Scientist: The target is a nuclease, with this sequence: MSRAYYRKRSEATEQERVINWATFYAKDFPELDLLHHIPNGGSRNQLEAANLKRQGVKAGVPDLCLPVARNGKHGLYVEMKWGKNKTTEKQDWWLEQLRQQGYETAVCWTAEEAMDTIAGYLGVVEQTGRKVEE

The starting minibinder is: MSREERHALERELGARIEAAVEGGDLEELARLIREAAAAVEETGRPPFAMLLVLLRNSYERTREAQQ

Structure prediction before any mutation:
């Protein structure tokens, strides 16, 4: 029996897939180099968690940020989820605050949803309809 | 297309692209471009549009390197 490397899908694997996807395409879509993860807690190490909180980590901040202006928005924030998990009250508060400050927001349950959202935000389909050589 | 089918298709295409770029295989890159262009026309979906841009750029870089 042959078994390829297999890792059970989770929020973490989906987020990793989004980051890998962005790296793969960044040569052709330079804005994707700006896509980054915002740490939002979750350390099991109590000393590490306390240090991160003192350094400004905040629970509920969306997992990914693309600080690229498009369509009248200042950037895009994406909250990653998996399975039947729902956003928390802190996450909902952050998403609403970001929208009020002129950011686009999304909640995505798979890497595929997040990739569609990010590509849609960047306007990639319209770019392929124009020859852009700059 | 279901999520699972989409994921499997993306993995297959990714492997073909990497192999074609590593091998300098202009014929395979041209086939991939036609497939991606058809997918963009049929679906209009952003990931296929990104793929088409990447493939066209890869083809041109490969062609220039072989001059």
């Amino acid at each position: 029996m042959s078994r390829a490397y297999y890792r059970k899908r989770s929020e973490a694997t989906e987020q990793e897939r989004v980051i890998n996807w962005a790296t793969f395409y960044a040569k052709d879509f330079p804005e994707l180099d700006l896509l980054h993860h915002i740490p939002n807690g979750g350390s099991r190490n109590q000393l590490e968690a306390a240090n991160l909180k003192r350094q400004g980590v905040k629970a509920g901040v969306p997992d990914l940020c693309l600080p690229v202006a498009r369509n009248g928005k200042h950037g895009l924030y994406v909250e990653m989820k998996w399975g039947k998990n729902k956003t928390t009250e802190k996450q909902d508060w952050w998403l609403e605050q970001l929208r009020q400050q002129g950011y686009e927001t999304a909640v995505c349950w798979t890497a595929e949803e997040a990739m569609d959202t990010i590509a849609g935000y960047l306007g990639v389909v319209e770019q392929t309809g124009r020859k852009v050589e700059e | 297309m279901s999520r699972e089918e989409r994921h499997a298709l993306e993995r297959e295409l990714g492997a073909r692209i990497e192999a074609a770029v590593e091998g300098g295989d202009l014929e395979e890159l041209a086939r991939l471009i036609r497939e991606a262009a058809a997918a963009v026309e049929e679906t209009g979906r952003p990931p296929f549009a990104m793929l088409l841009v990447l493939l066209r750029n890869s083809y041109e870089r490969t062609r220039e390197a072989q001059q």

All the structures and binding effects we discuss come from computation rather than measurement.

For the first round, does the binder substitution R3K raise, lower or preserve binding?

Colleague: It preserves predicted binding. In the binder's first helix, R3 only grazes the target's T110 and E112, while lysine settles against T110. Both side chains are long and positive, which may be why the exchange matters little. The starting design remains the template, meaning the best design so far, on which each new substitution is made.

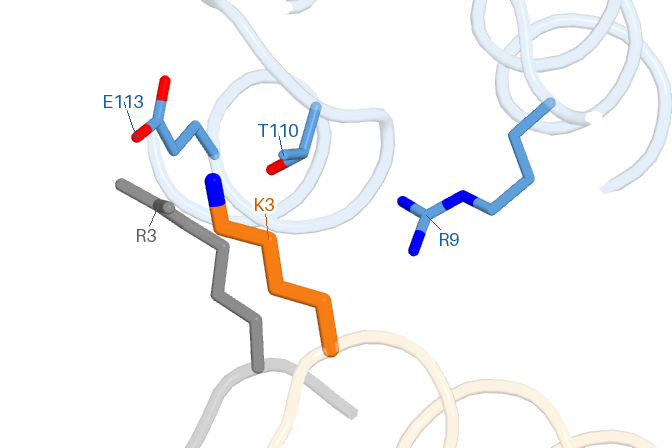
R3K near target residues R9, T110 and E113, with the old side chain in gray, the new one in orange and the target's residues in blue. Each close-up shows one of several predicted models, with close polar atoms joined by dashes; the description keeps to bonds found in a majority of the models.

Scientist: Is it true that the N57Y variant binds more poorly than the template?

Colleague: Yes, it is predicted to bind far more poorly. N57, in the binder's third helix, rests against the target's D28 and hydrogen bonds to it. The tyrosine variant cannot be placed reliably, so its contacts are unknown, but a bulky ring may not fit where a short polar group meets that carboxylate. N57 stays.

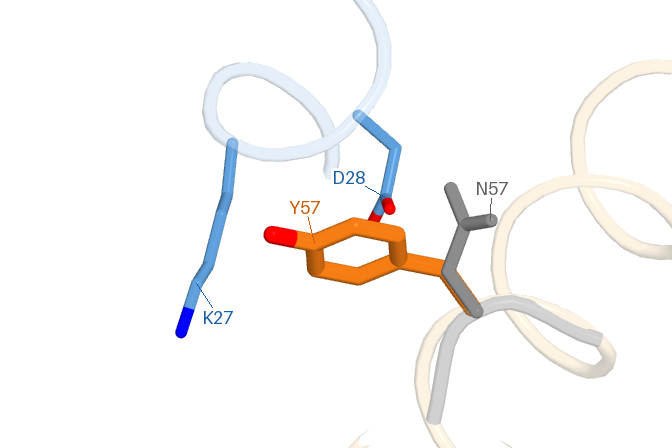
N57Y, with the variant laid onto the earlier design's pose, beside target residues K27 and D28.

Scientist: Does the M50F variant lose affinity for the target?

Colleague: Yes, computed affinity falls. From the third helix, M50 reaches a hydrophobic patch formed by the target's W21, Y25, F29, A119 and V124. No dependable binding arrangement emerges with phenylalanine. My inference is that flexible methionine follows the contours of this patch better than a rigid ring can, and the template keeps it.

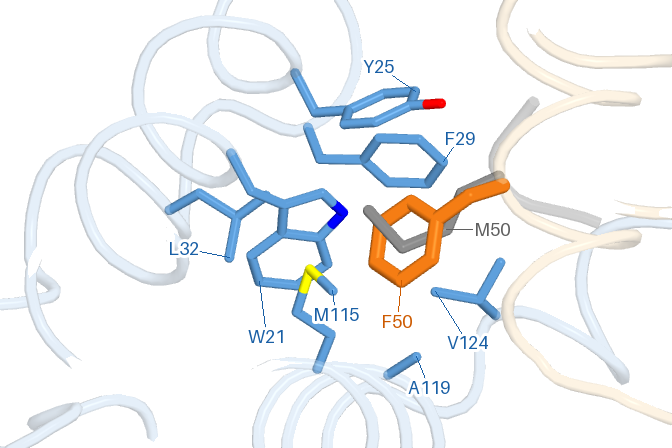
M50F among target residues W21, Y25, F29, A119 and V124.

Scientist: Is the R6K variant worse at binding than the template?

Colleague: No, they're comparable in the predictions. R6, in the first helix, lies against the target's E112, and lysine only brushes that residue. The positive charge is retained, and the closer contact seems to be worth little. The substitution is not carried forward.

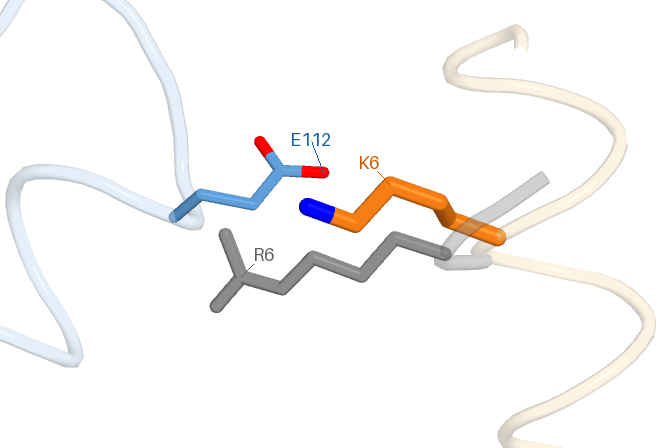
R6K beside the target's E112, with the old binder laid onto the new pose.

Scientist: Tell me whether L54I raises, lowers or preserves binding.

Colleague: It raises predicted binding, and L54I enters the template. Leucine at this third-helix position touches the target's F24, Y25 and D28; isoleucine keeps Y25 and D28 and trades F24 for F29. The first helix changes partners too: the binder's H7 moves its hydrogen bond from the target's R17 to D116, and the binder's E10 comes near that same aspartate. Branching closer to the backbone may suit this aromatic surface, but with so much shifting, no single contact can take the credit.

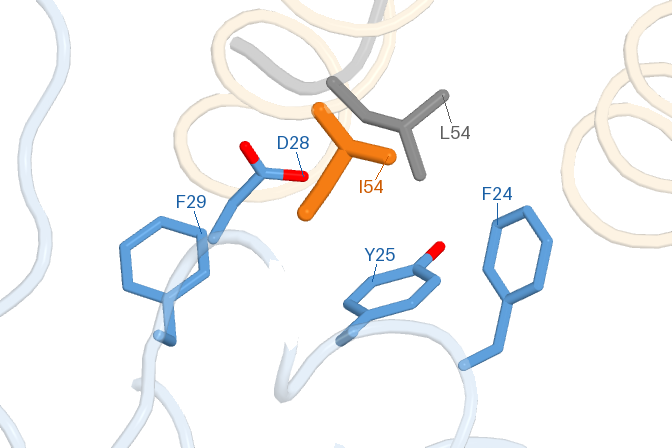
L54I with target residues F24, Y25, D28 and F29.

Scientist: Would you say the R56Y variant binds more poorly than this template?

Colleague: Yes, its modelled binding is weaker. R56 sits in the third helix without any lasting contact with the target, and the tyrosine variant's placement is uncertain. The contacts therefore don't explain the loss. Arginine is kept.

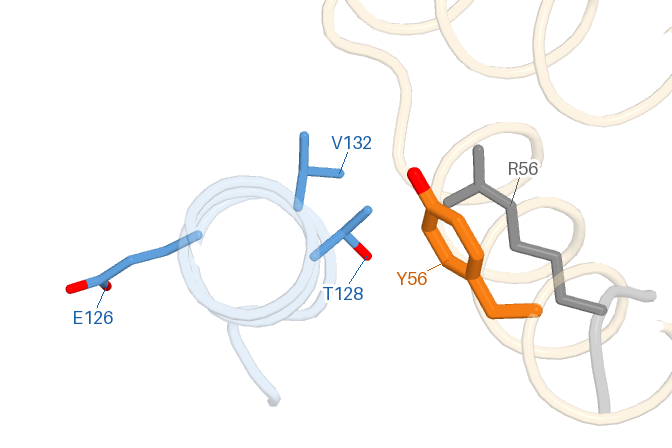
R56Y with target residues E126, T128 and V132.

Scientist: Does V40L cost the binder any affinity?

Colleague: Yes, it is expected to lose affinity. V40 belongs to the second helix and makes only glancing contact with the target's E126. With leucine there is no trustworthy picture of the complex. The larger side chain might crowd its surroundings, though that is conjecture, and V40 stays.

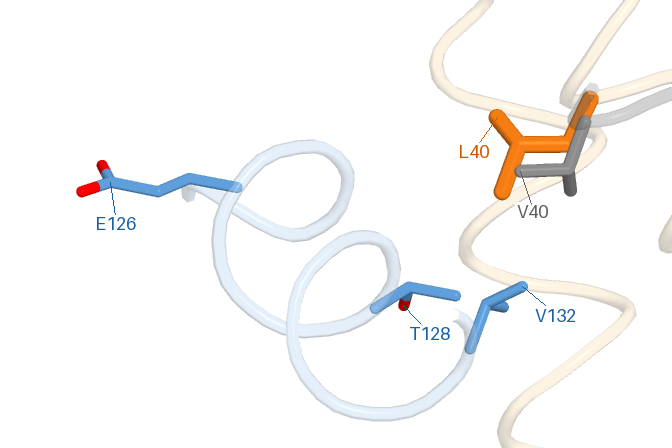
V40L with target residues E126, T128 and V132.

Scientist: In the next round, is E10M worse at binding than the template?

Colleague: No, it's predicted to be far better. E10, in the first helix, holds a negative charge close to the target's negative D116. Methionine removes that charge and fits against the target's E112 and M115. Relief from repulsion and added nonpolar contact probably both help, although this substitution cannot separate them. E10M joins L54I in the template.

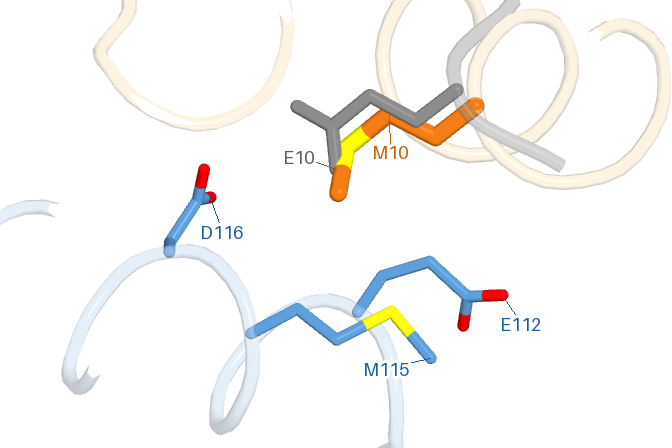
E10M beside target residues E112, M115 and D116.

Scientist: What does M50L do to binding: raise it, lower it or preserve it?

Colleague: It lowers predicted binding sharply. Leucine still meets the target's W21, Y25, F29 and V124, but lacks methionine's contact with A119. The hydrogen bond from the binder's H7 to the target's D116 also disappears. Since phenylalanine fares poorly here too, being hydrophobic seems insufficient, and the patch appears to prefer a slender, unbranched chain. M50 remains.

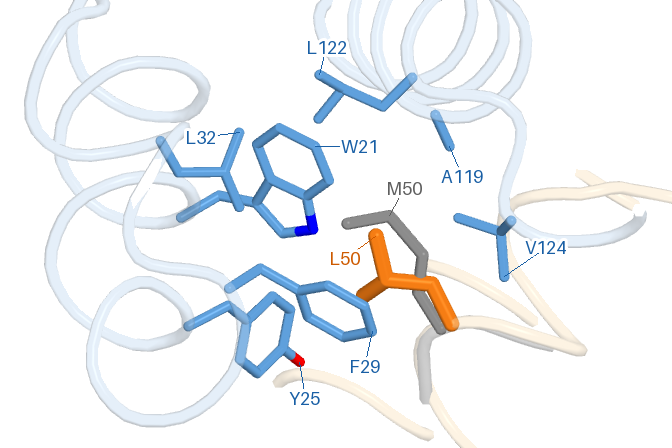
M50L among target residues W21, Y25, F29, A119 and V124.

Scientist: Suppose someone thinks R11L binds more poorly than the template. Would you agree?

Colleague: Yes, the computed loss is large. R11, in the first helix, lies along the target's R17 and E112 and forms a salt bridge with E112. Leucine touches both residues but cannot make the bridge. It also removes a positive charge near the target's R9 and R17, so I infer that the salt bridge outweighs any repulsion there. The template keeps R11.

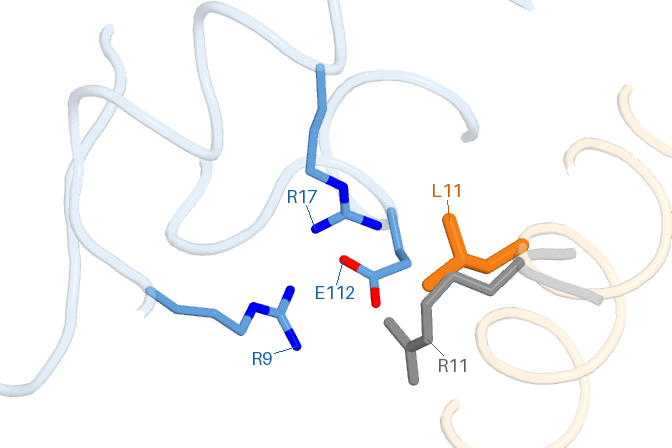
R11L with target residues R9, R17 and E112.

Scientist: Does the A49K variant lose affinity?

Colleague: No, it gains predicted affinity. A49, early in the third helix, just skims the target's V124, and lysine makes similarly faint contact with V124 and V125. That small difference doesn't account for the improvement. A49K is carried forward with L54I and E10M.

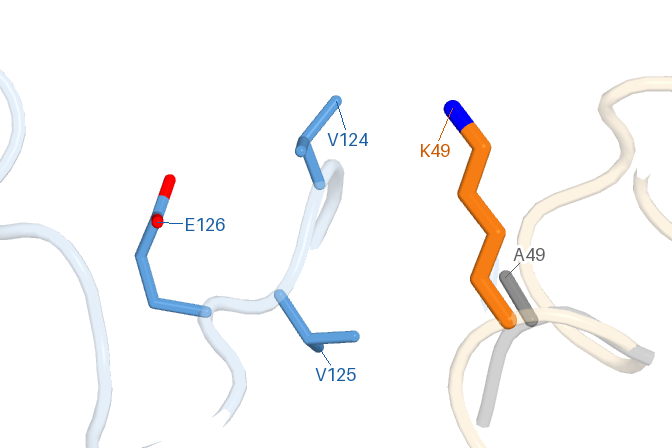
A49K near target residues V124, V125 and E126.

Scientist: Is P47F a worse binder than that template?

Colleague: No, it's better by prediction, and P47F is adopted. Near the start of the third helix, proline contacts the target's D116 and A119. Phenylalanine instead lies against W21, M115 and D116, and its backbone hydrogen bonds to D116. Proline has no backbone amide hydrogen to donate, so replacing it plausibly offers both that bond and a broader nonpolar surface. Nearby, the binder's R45 gains contact with the target's D116, while the binder's M10 loses touch with the target's M115.

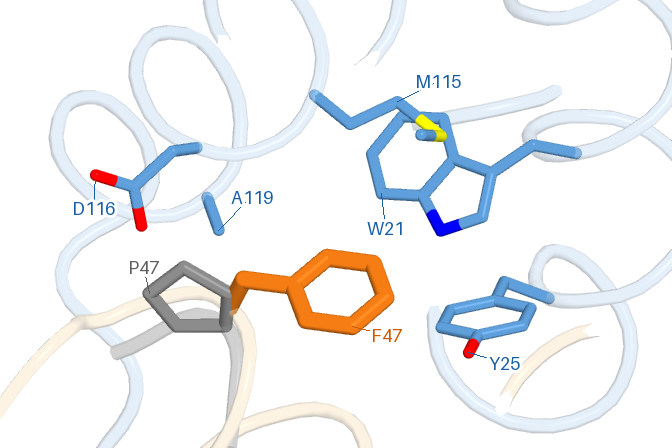
P47F with target residues W21, Y25, M115, D116 and A119.

Scientist: Does P46R strengthen binding, weaken it or leave it alone?

Colleague: It greatly weakens modelled binding. P46 opens the third helix and nestles against the target's small A119 and G120. Arginine touches G120 and G123 instead, and the target's D116 loses both the backbone hydrogen bond from the binder's F47 and its close fit with the binder's R45. A new salt bridge from the binder's R6 to that aspartate doesn't make up the difference. Compact, rigid proline may seat this end of the helix, and it stays.

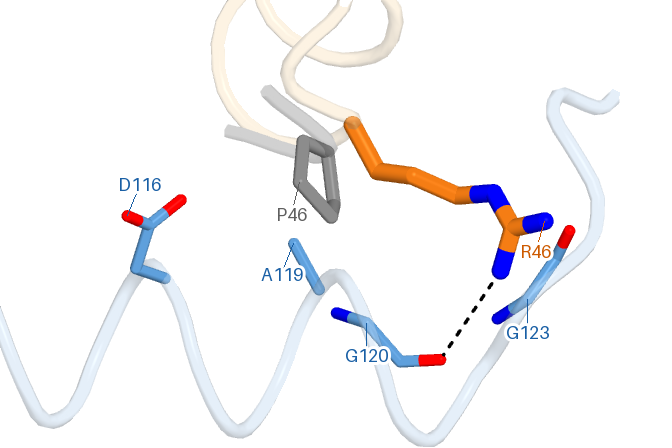
P46R near target residues D116, A119, G120 and G123.

Scientist: In your opinion, does F47Y bind more poorly than the template?

Colleague: No, predicted binding is comparable. Tyrosine keeps the contacts with the target's W21, M115 and D116, including the backbone hydrogen bond. Around the target's Y25, the binder's I17 and L51 make contact as its M50 lets go. Either aromatic ring seems to serve, with no evident benefit from the hydroxyl, so F47 is retained.

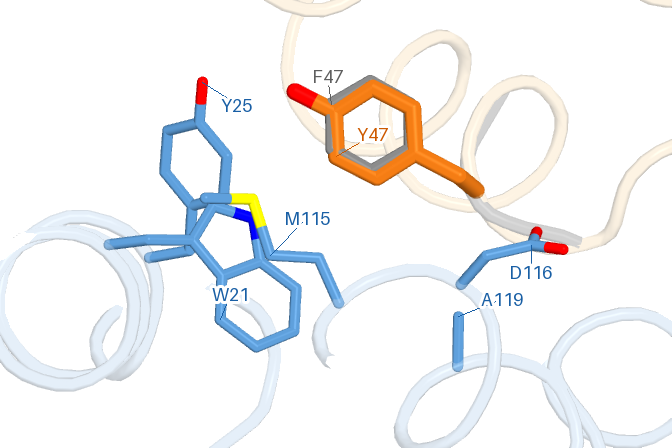
F47Y with target residues W21, Y25, M115, D116 and A119.

Scientist: Is affinity lost with N57S?

Colleague: No, computed affinity is preserved. Serine gives up asparagine's snug contact with the target's D28 but still hydrogen bonds to it. Set beside the tyrosine result, this suggests that a small hydrogen-bonding side chain is what the position needs. The template continues with N57.

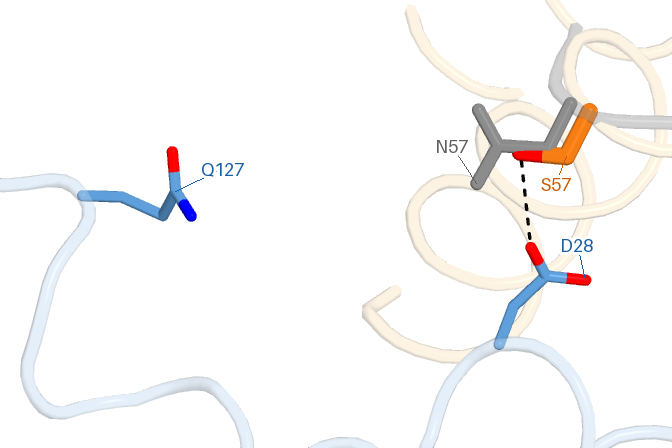
N57S with target residues D28 and Q127.

Scientist: Is the I54F variant worse at binding than the template?

Colleague: No, the two are predicted to be similar, and I54 stays. Phenylalanine keeps the target's Y25 and D28 and swaps F29 for F24, while the binder's L51 takes over from its M50 against the target's Y25. The ring has the same partners as the original leucine yet matches isoleucine, so reaching F29 cannot by itself explain which side chains do well here.

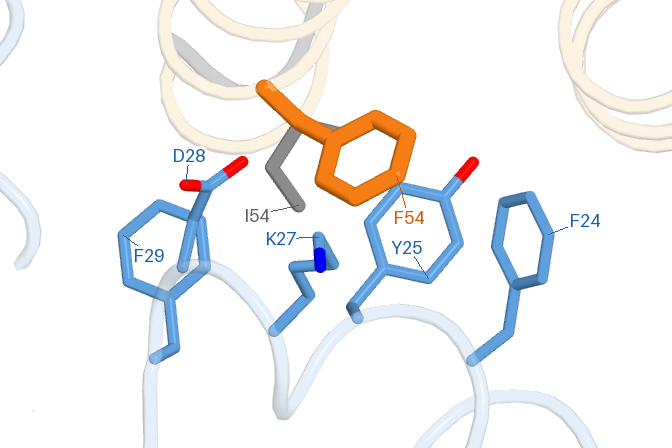
I54F beside target residues F24, Y25, D28 and F29.

Scientist: For R45S, is binding raised, lowered or preserved?

Colleague: Preserved, according to the predictions. R45, in the loop before the third helix, presses against the target's D116 and forms a salt bridge with it. Serine offers a hydrogen bond instead, and the binder's R6 picks up a salt bridge to the same aspartate. Those replacements may offset the loss. The template is unchanged.

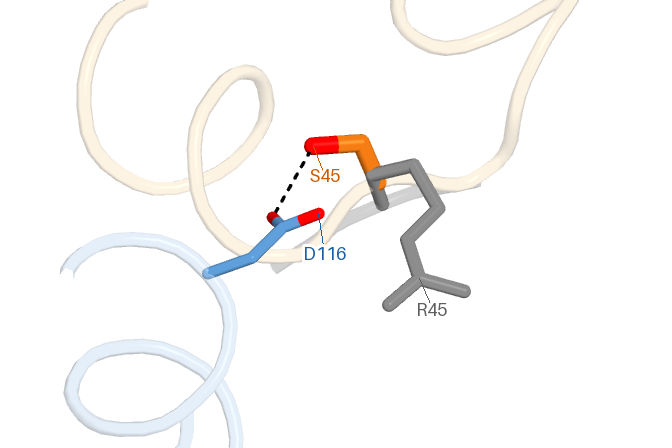
R45S beside the target's D116.

Scientist: Would it be fair to think that L51F binds more poorly than the template?

Colleague: Yes, it is expected to bind less well. L51, in the third helix, scarcely reaches the target's Y25, whereas phenylalanine sits against it. The contacts give no reason for the decline, but they do show that added contact need not improve a design. L51 is kept.

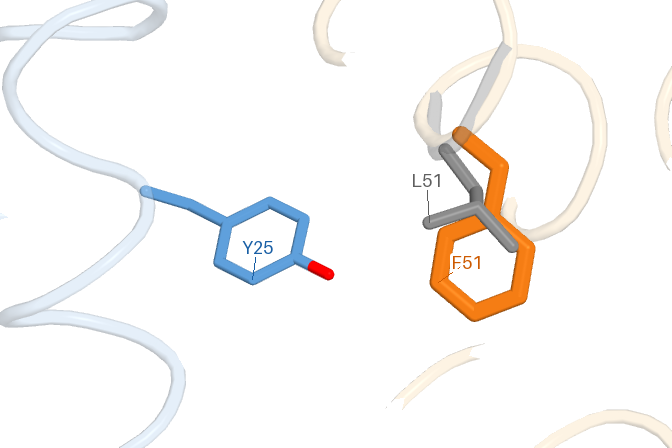
L51F beside the target's Y25.

Scientist: Does the R56K variant lose affinity for the target?

Colleague: No, predicted affinity holds. Neither arginine nor lysine engages the target consistently from this position. Given the loss with tyrosine, a flexible positive side chain may be preferable here, for reasons the contacts don't reveal. R56 stays.

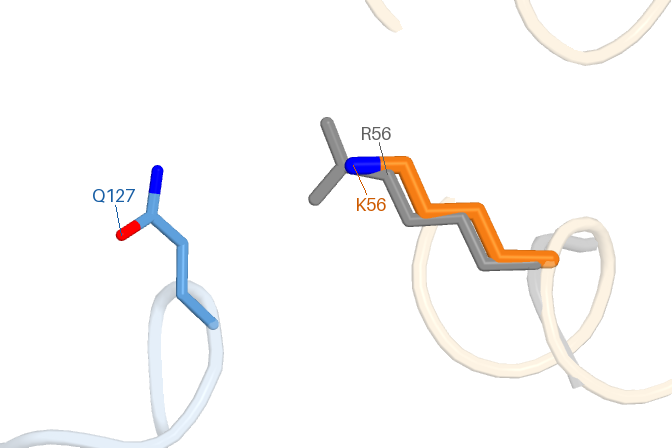
R56K with the target's Q127.

Scientist: Which design comes out best overall?

Colleague: The template carrying E10M, P47F, A49K and L54I, which is predicted to bind far better than the start and has a confidently modelled interface. Its sequence is: MSREERHALMRELGARIEAAVEGGDLEELARLIREAAAAVEETGRPFFKMLLVILRNSYERTREAQQ

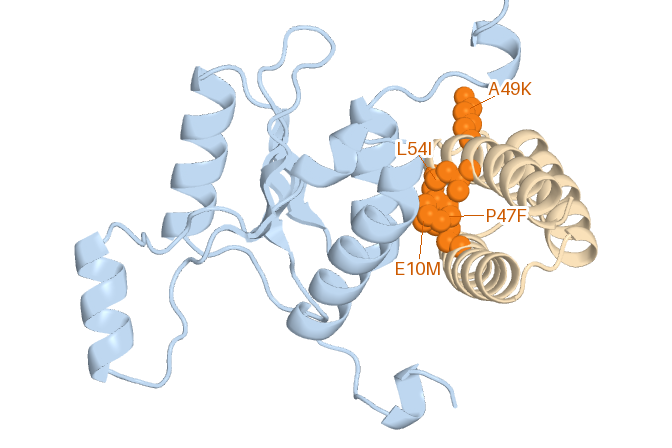
The whole final complex, with the target in pale blue, the binder in pale orange and the side chains that differ from the start as orange spheres.

Scientist: What does this target want from a binder?

Colleague: The predictions favor a well-fitted hydrophobic face on the binder's third helix. That means methionine at 50 for the target's patch around W21, Y25 and F29, isoleucine or phenylalanine at 54, and proline at 46 against the target's A119 and G120. At 47 they favor phenylalanine or tyrosine, with the ring on the target's W21 and M115 and the backbone bonded to D116.

Around that core, they favor partners suited to the target's acidic residues: arginine at binder position 11 for E112, arginine or serine at 45 for D116, and asparagine or serine at 57 for D28. Methionine is strongly preferred to glutamate at 10, and lysine at 49 helps without a clear structural reason.

They argue against a negative charge facing the target's E112 and D116, against giving up the binder's R11 salt bridge, and against leucine or phenylalanine at 50. They also disfavor leucine at 40, arginine at 46, and the aromatic rings tried at 51, 56 and 57.